# An antibody Fv on a bacterial PEGA domain protein

The starting antibody covered a patch of strands and loops on a bacterial PEGA domain-containing protein, where nonpolar side chains lay beside accessible backbone. The structures and binding effects described here, however plausible, were computed and never measured.

Target sequence: MEFFTVSCLRRGRVSVDGLYQGENKTGGTLKVFQCRAGLHDVSLECKIGQKCREMTQRVLISGTNAIVPLVIGFVCEVQDGSDLERH

Starting antibody: VH: QVQLVQSGAEVKKPGASVKVSCKASGYTFTEATINWVRQATGQGLEWMGGMQPGLGLTGYAQKFQGRVTMTTNTAISTAYMELSSLRSEDTAVYYCVRLVRIYEGGKILLRFDPWGQGTLVTVSS VL: QSVLTQPPSASGTPGQRVTISCSGSSSLSGNNLVSWYQQLPGTAPKLLIYSNNIRASGVPDRFSGSKSGTSASLAIGGLQSEDEADYYCAAAVPGPHGGVVFGGGTRLTVL

Folding the sequences together gives this model.
Amino acid sequence: MEFFTVSCLRRGRVSVDGLYQGENKTGGTLKVFQCRAGLHDVSLECKIGQKCREMTQRVLISGTNAIVPLVIGFVCEVQDGSDLERH
Amino acid sequence: QVQLVQSGAEVKKPGASVKVSCKASGYTFTEATINWVRQATGQGLEWMGGMQPGLGLTGYAQKFQGRVTMTTNTAISTAYMELSSLRSEDTAVYYCVRLVRIYEGGKILLRFDPWGQGTLVTVSS
Amino acid sequence: QSVLTQPPSASGTPGQRVTISCSGSSSLSGNNLVSWYQQLPGTAPKLLIYSNNIRASGVPDRFSGSKSGTSASLAIGGLQSEDEADYYCAAAVPGPHGGVVFGGGTRLTVL
Repeated sequence: MEFFTVSCLRRGRVSVDGLYQGENKTGGTLKVFQCRAGLHDVSLECKIGQKCREMTQRVLISGTNAIVPLVIGFVCEVQDGSDLERH
Repeated sequence: QVQLVQSGAEVKKPGASVKVSCKASGYTFTEATINWVRQATGQGLEWMGGMQPGLGLTGYAQKFQGRVTMTTNTAISTAYMELSSLRSEDTAVYYCVRLVRIYEGGKILLRFDPWGQGTLVTVSS
Repeated sequence: QSVLTQPPSASGTPGQRVTISCSGSSSLSGNNLVSWYQQLPGTAPKLLIYSNNIRASGVPDRFSGSKSGTSASLAIGGLQSEDEADYYCAAAVPGPHGGVVFGGGTRLTVL
């Protein structure tokens, strides 16, 4: 069993291999997700401006621990610059 | 105000077990890990392990694997550390400490804060 | 087998700047995060610096942290008598045998 967090400036919906797992953070606190060891498609769906955007990374997830989990970082895509004020 | 309050000092004989409690308040207990760090007299800090309340996720330092068990009772926001097969070198102050995982300002923030007041465990014959 | 090495002692005079080193080739490799703690005699450790260089709330700006390669450093500028304490670095280490590793501690004396 492997452990990871999903970091992004925006809160979003996390999916692993197409299956919804929860939101990446609550009040800035990162949620710890679990999966089997191996290659996974990790997706984050967040709103950027007035549009929803899903981003996917294919990540080899192995050799992790629950206290200092693997960090999978996303840079939320900006559609028209409306969300950049907080960067 | 975030607080961790630990149970009182213990005196044990070699071969016994000890269970130290840590009551948390002022934050959502299940959103951070509780970790245990010990310090023998005149010695440095030693991480023993940690766990995420509610999810039951644990990680033990290799040195303590097989002798330590970390548990929680989420209904009363209390964490426990049990160390078995005690030896004289287990004499130490045992601290609980919160580890917070936050993403803010483009950075991952991992910090141990606050610490409990410490629990002295003395192992003597 | 992760190890963090600190000098066992350091000293300075009031008003001076002191640095305390922390090194560990495996424990500080890559993007592993470093934190620093102050411990006064008979008390629990207090967080000073986390995530390499971020001061905890209420910590004076004369305390600063840095990390470069496999080394980290705590700097204390404008040294004061109340800074006399033990200082520990710690690293957050990912991986199956990871977790948290503490340095051996540095006793700072203010002369």

Numbering is sequential along each chain. Antibody residues carry a VH or VL label, and unlabelled residues belong to the target.

CDR-H3 bonded to the backbone of G28 and L30 and reached across S7, C8, L9 and V71. CDR-H2 covered F3, V32 and Q34, while CDR-L3 lay along the loop from G63 to V68. Each mutant was compared with the baseline, the best design up to that point.

## The VH loops around target L30

VH T33S + R101M likely made the antibody a tighter binder than the starting design. VH M101 lost the arginine's hydrogen bond to the I67 backbone, but kept the backbone pairing with L30 and the P69 contact, and added packing against L30. A flexible, uncharged chain plausibly suited these nonpolar neighbours, although VH S33, still only grazing I67, may have contributed. Elsewhere, VH Q52 bonded to the A66 backbone, VH L55 met V32 and VH V100 met T29. This mutant became the baseline.

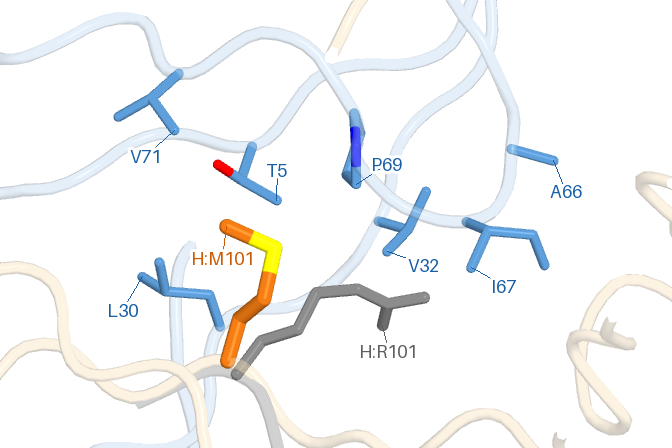
VH R101M among target L30, I67 and P69, with the old side chain gray, the new one orange and target residues blue. The close-ups each come from a single predicted structure, whose polar contacts are dashed; some don't hold up in repeat predictions, and the text doesn't count them.

With VH M101Q + VL G99N, the baseline was predicted to remain the better binder. The pose shifted, and VH Q101 lost both L30 and P69, merely brushing I67. VL N99 made little contact. A polar amide may have been a poor substitute for methionine, but its effect was not isolated.

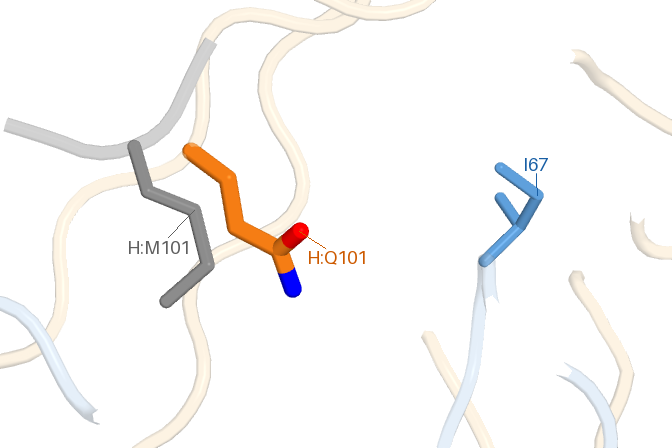
VH M101Q near target I67, with the old binder laid onto the new pose.

What VH N35H + L55F + L99R did to predicted binding was weaken it greatly. No reliable pose emerged, so new contacts could not be read. VH N35 and VH L99 had lain at the edge of I67, and VH L55 against V32. Added bulk, or a charge near the isoleucine, could have been responsible.

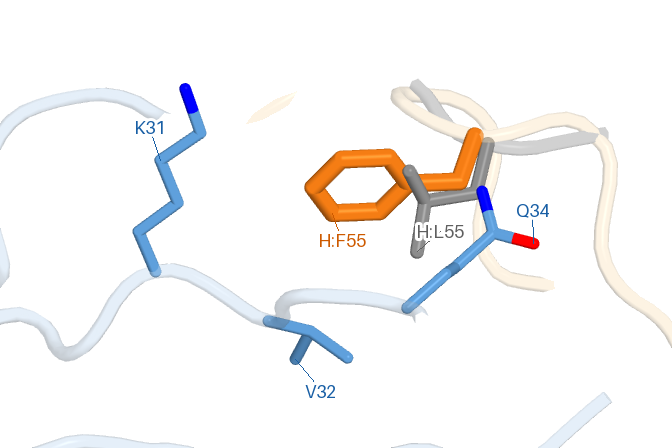
VH L55F near target K31, V32 and Q34, with the mutant laid onto the earlier design's pose.

For VH E31V + Y103H + G105T, computed affinity worsened sharply. VH H103 kept the G28 backbone pairing and formed hydrogen bonds to K25 and the C8 backbone, but gave up the tyrosine's packing on C8 and L9. Polar bonds apparently did not repay the lost coverage. VH V31 had no stable contact, and VH T105 only skimmed L9.

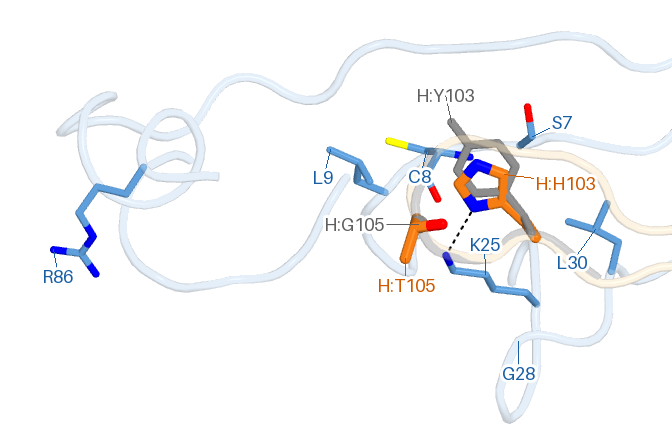
VH Y103H + G105T beside target S7, C8, L9, K25, G28 and L30.

VH M101L + Y103F + G105R appeared, in the model, to impair binding. VH L101 lost the L30 pairing and the P69 contact. VH F103 left S7, C8, L9 and G28 to rest on L30 and V71, and VH R105 found no lasting partner. Branched leucine may have fitted less well than methionine, though any of these mutations could have displaced the loop.

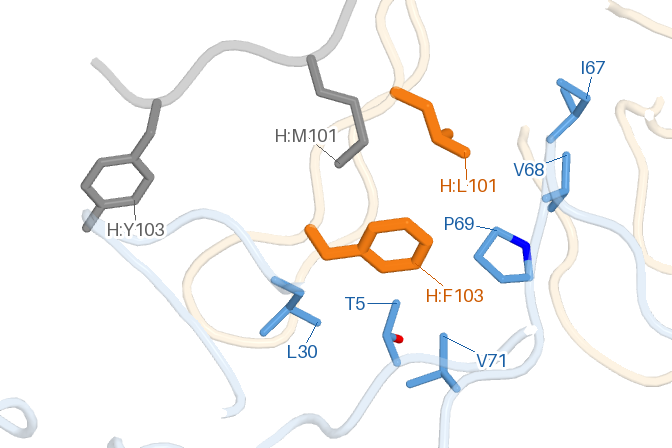
VH Y103F + M101L near target L30, I67, V68 and V71, with the old binder laid onto the new pose.

## CDR-H2, CDR-L3 and the target loop around I67

When VH E31V + G50L + E104D was introduced, the predicted verdict was severe impairment. VH L50 packed against A66 and I67, where glycine had hardly reached, but the pose moved and the contacts of VH Q52, VH L55 and VH V100 disappeared. The leucine may have acted as a wedge. Neither VH V31 nor VH D104 engaged the target consistently.

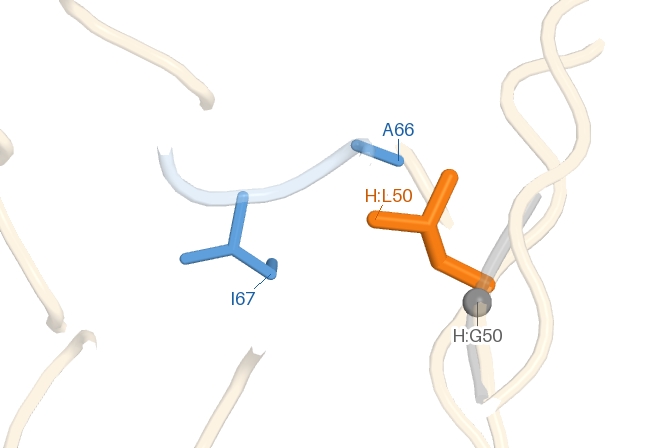
VH G50L beside target A66 and I67, with the old binder laid onto the new pose.

VH M51L + L55G + T58I + VL V93K likely made the antibody a far looser binder. VH G55 had no side chain to cover V32, and VL K93 lost the backbone hydrogen bond to N65. In the shifted pose, VH I58 paired with the A66 backbone, but the VH Q52 bond to that residue was gone. VH L51 stayed peripheral.

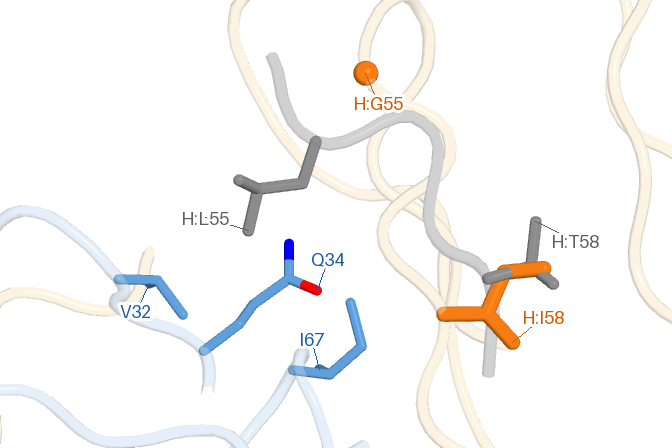
VH T58I + L55G near target V32, Q34 and I67.

Against VH L99F + I108M + VL G98F + G99T, the baseline was expected to be much the better binder. The mutant could not be placed with confidence. VH I108 had rested on V71, VH L99 near I67, and both VL glycines near N65. Replacing the glycines may have crowded or strained CDR-L3, but no single cause could be identified.

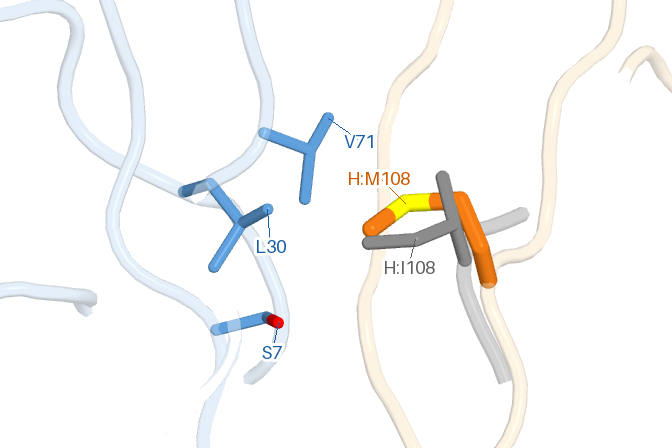
VH I108M near target S7, L30 and V71.

The modelled effect of VH E31P + S33A + L55F + VL P96H was to weaken binding greatly. VL H96 exchanged the proline's packing on G63 for hydrogen bonds to the backbone of L60, S62 and T64, plus contact with L70. However, the pose shifted, none of the new VH residues held the target, and VH M101 lost its L30 pairing. Gains at the rim seem to have come at the centre's expense.

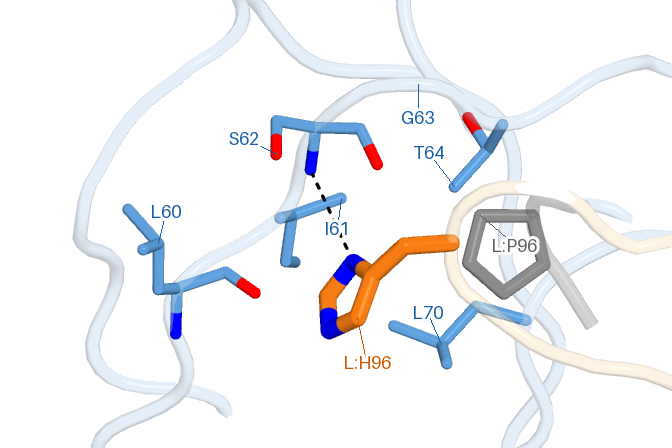
VL P96H beside target L60, S62, T64 and L70, with the old binder laid onto the new pose.

## CDR-H3 at target G28 and the flanking loops

With VH L57V + I102K + VL G99A, predicted affinity improved. VH V57 kept F3 but released Q34. VH K102 extended its packing from G28 to T29, which VH V100 no longer covered, and VL A99 settled against I67. Lysine's long chain could plausibly lie along the loop with its charge in water, while alanine's methyl suited the isoleucine. Credit could not be divided, and all three mutations entered the baseline.

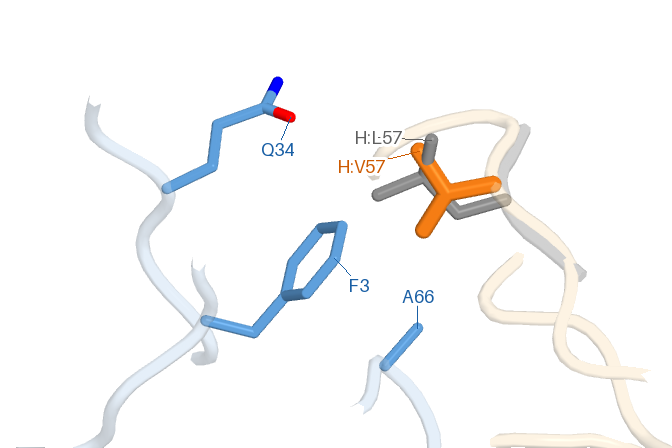
VH L57V near target F3, Q34 and A66.

VH G59Y + Y103N + G105Y appeared to impair modelled binding badly. VH N103 hydrogen-bonded to S7 and K25 and kept G28, but, like histidine, no longer packed on C8 and L9. VH Y59 reached N65, whereas VH Y105 only grazed L9. The VH Q52 and VH M101 hydrogen bonds and the VH W47 contact with I67 were lost, suggesting a wider disturbance.

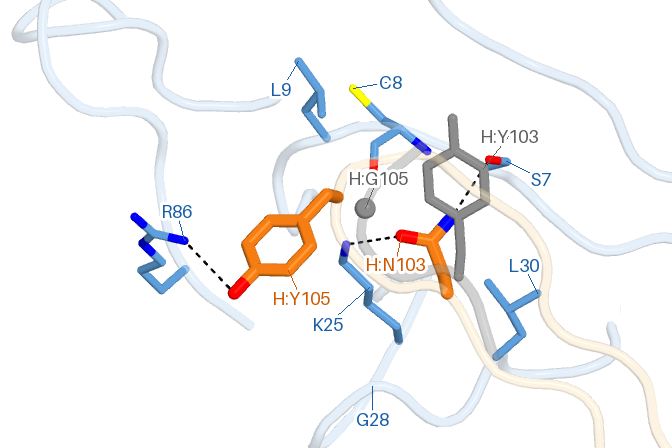
VH Y103N + G105Y beside target S7, C8, L9, K25, G28 and L30.

Once VH G50M + K102Y + G105D + VL P96A was introduced, the computed verdict was strong impairment. VH Y102 made only glancing contact where lysine had packed on G28 and T29, VL A96 let go of G63, and VH D105 had no steady partner. VH M50 reached I67, but the VH Q52 bond to A66 vanished, as it had with leucine there, again suggesting crowding.

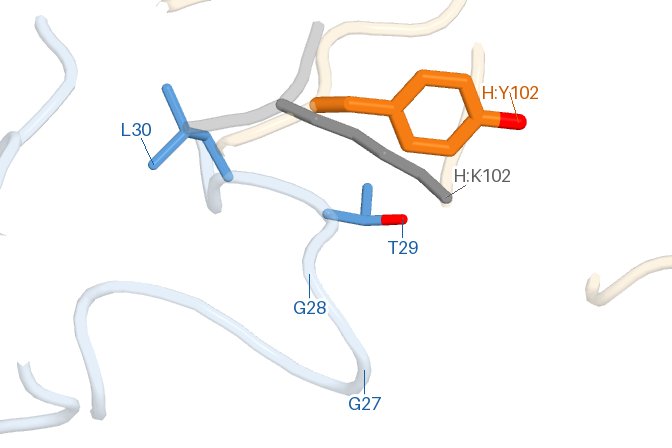
VH K102Y beside target G27, G28, T29 and L30.

VH K102P + VL G98K likely made the antibody a much looser binder, and no dependable pose was found. Proline restricts the backbone, and here it sat between the residues that paired with L30 and G28, so it may have distorted that stretch. The lysine replacing a glycine near N65 was another possible cause.

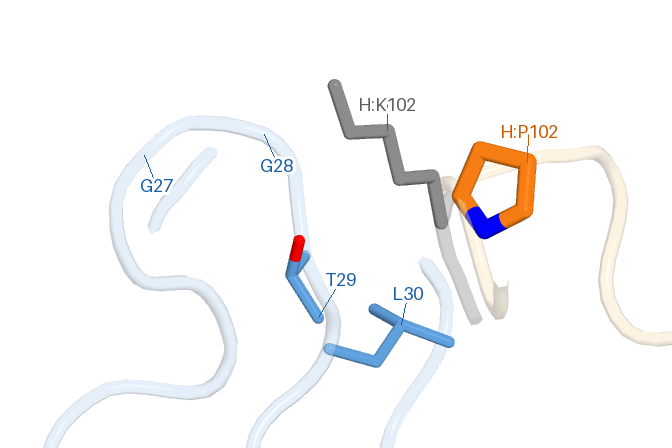
VH K102P beside target G27, G28, T29 and L30.

## The CDR3 loops around target V68

With VL G95N + P96N + A99Y, the baseline was predicted to stay ahead. VL N96 bonded to the backbone of L60, S62 and T64, much as histidine had. Meanwhile VL N95 lost the N65 hydrogen bond, and VL Y99 lost the alanine's contact with I67. The original small residues probably let this loop sit closer to N65 and I67.

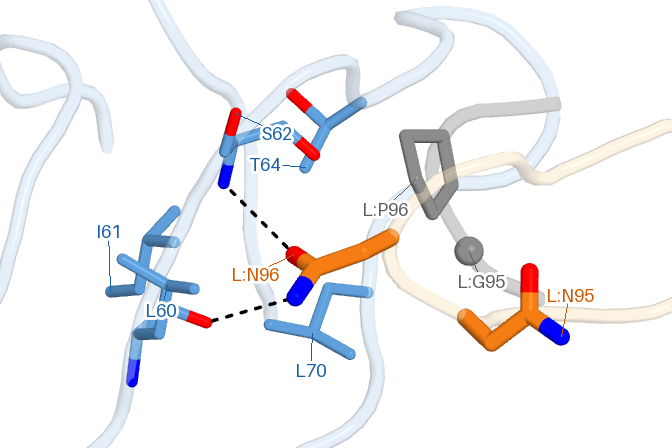
VL P96N + G95N near target L60, S62, T64 and L70, with the old binder laid onto the new pose.

What VH L99F + Y103F + I108L + L110Y did to predicted binding was strengthen it. VH F99 packed against I67 and V68, which may have outweighed VH W47 losing I67. VH F103 kept the tyrosine's contacts and added a backbone hydrogen bond to K25, so the hydroxyl seemed dispensable. VH L108 still covered V71, and VH Y110 remained marginal. Both phenylalanines had appeared in poorer mutants, suggesting that their effect depended on the accompanying mutations. This mutant became the baseline.

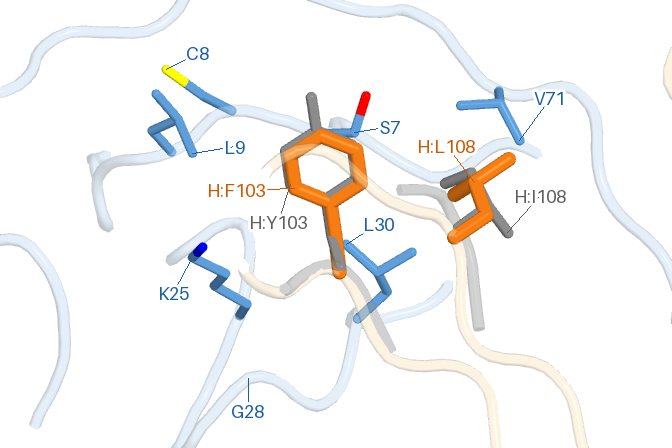
VH Y103F + I108L among target S7, C8, L9, K25, G28, L30 and V71.

## What the target surface favored

The best design overall carried VH T33S + L57V + L99F + R101M + I102K + Y103F + I108L + L110Y + VL G99A. It had a confidently modelled interface and was predicted to bind far better than the starting antibody.

Final antibody: VH: QVQLVQSGAEVKKPGASVKVSCKASGYTFTEASINWVRQATGQGLEWMGGMQPGLGVTGYAQKFQGRVTMTTNTAISTAYMELSSLRSEDTAVYYCVRFVMKFEGGKLLYRFDPWGQGTLVTVSS VL: QSVLTQPPSASGTPGQRVTISCSGSSSLSGNNLVSWYQQLPGTAPKLLIYSNNIRASGVPDRFSGSKSGTSASLAIGGLQSEDEADYYCAAAVPGPHGAVVFGGGTRLTVL

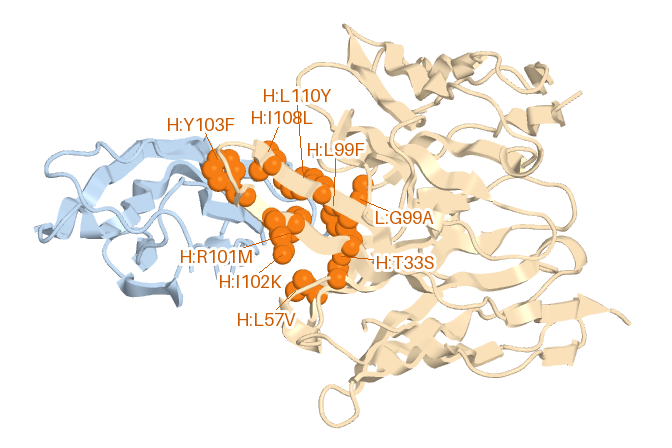
The final complex, with the target pale blue, the binder pale orange and side chains that differ from the start as orange spheres.

The predictions favored a CDR-H3 paired with the backbone of L30 and G28. It carried flexible, nonpolar methionine at VH 101, lysine at VH 102 along G28 and T29, and a six-membered aromatic ring at VH 103 over S7, C8, L9 and L30. Around this core, they favored phenylalanine at VH 99 and alanine at VL 99 against I67, and aliphatic side chains at VH 55, 57 and 108 for V32, F3 and V71. VH Q52 held the A66 backbone, while CDR-L3 held N65 through VL V93 and VL G95, and G63 through VL P96.

The predictions disfavored mutants with polar replacements at VH 101 or 103, proline or tyrosine at VH 102, or larger residues in place of the glycines at VH 50, VH 105, VL 95 and VL 98. Because mutations always came in groups, these remained inferences about individual positions. Across the mutants, new hydrogen bonds did not rescue predicted binding when the central packing or backbone pairing was lost.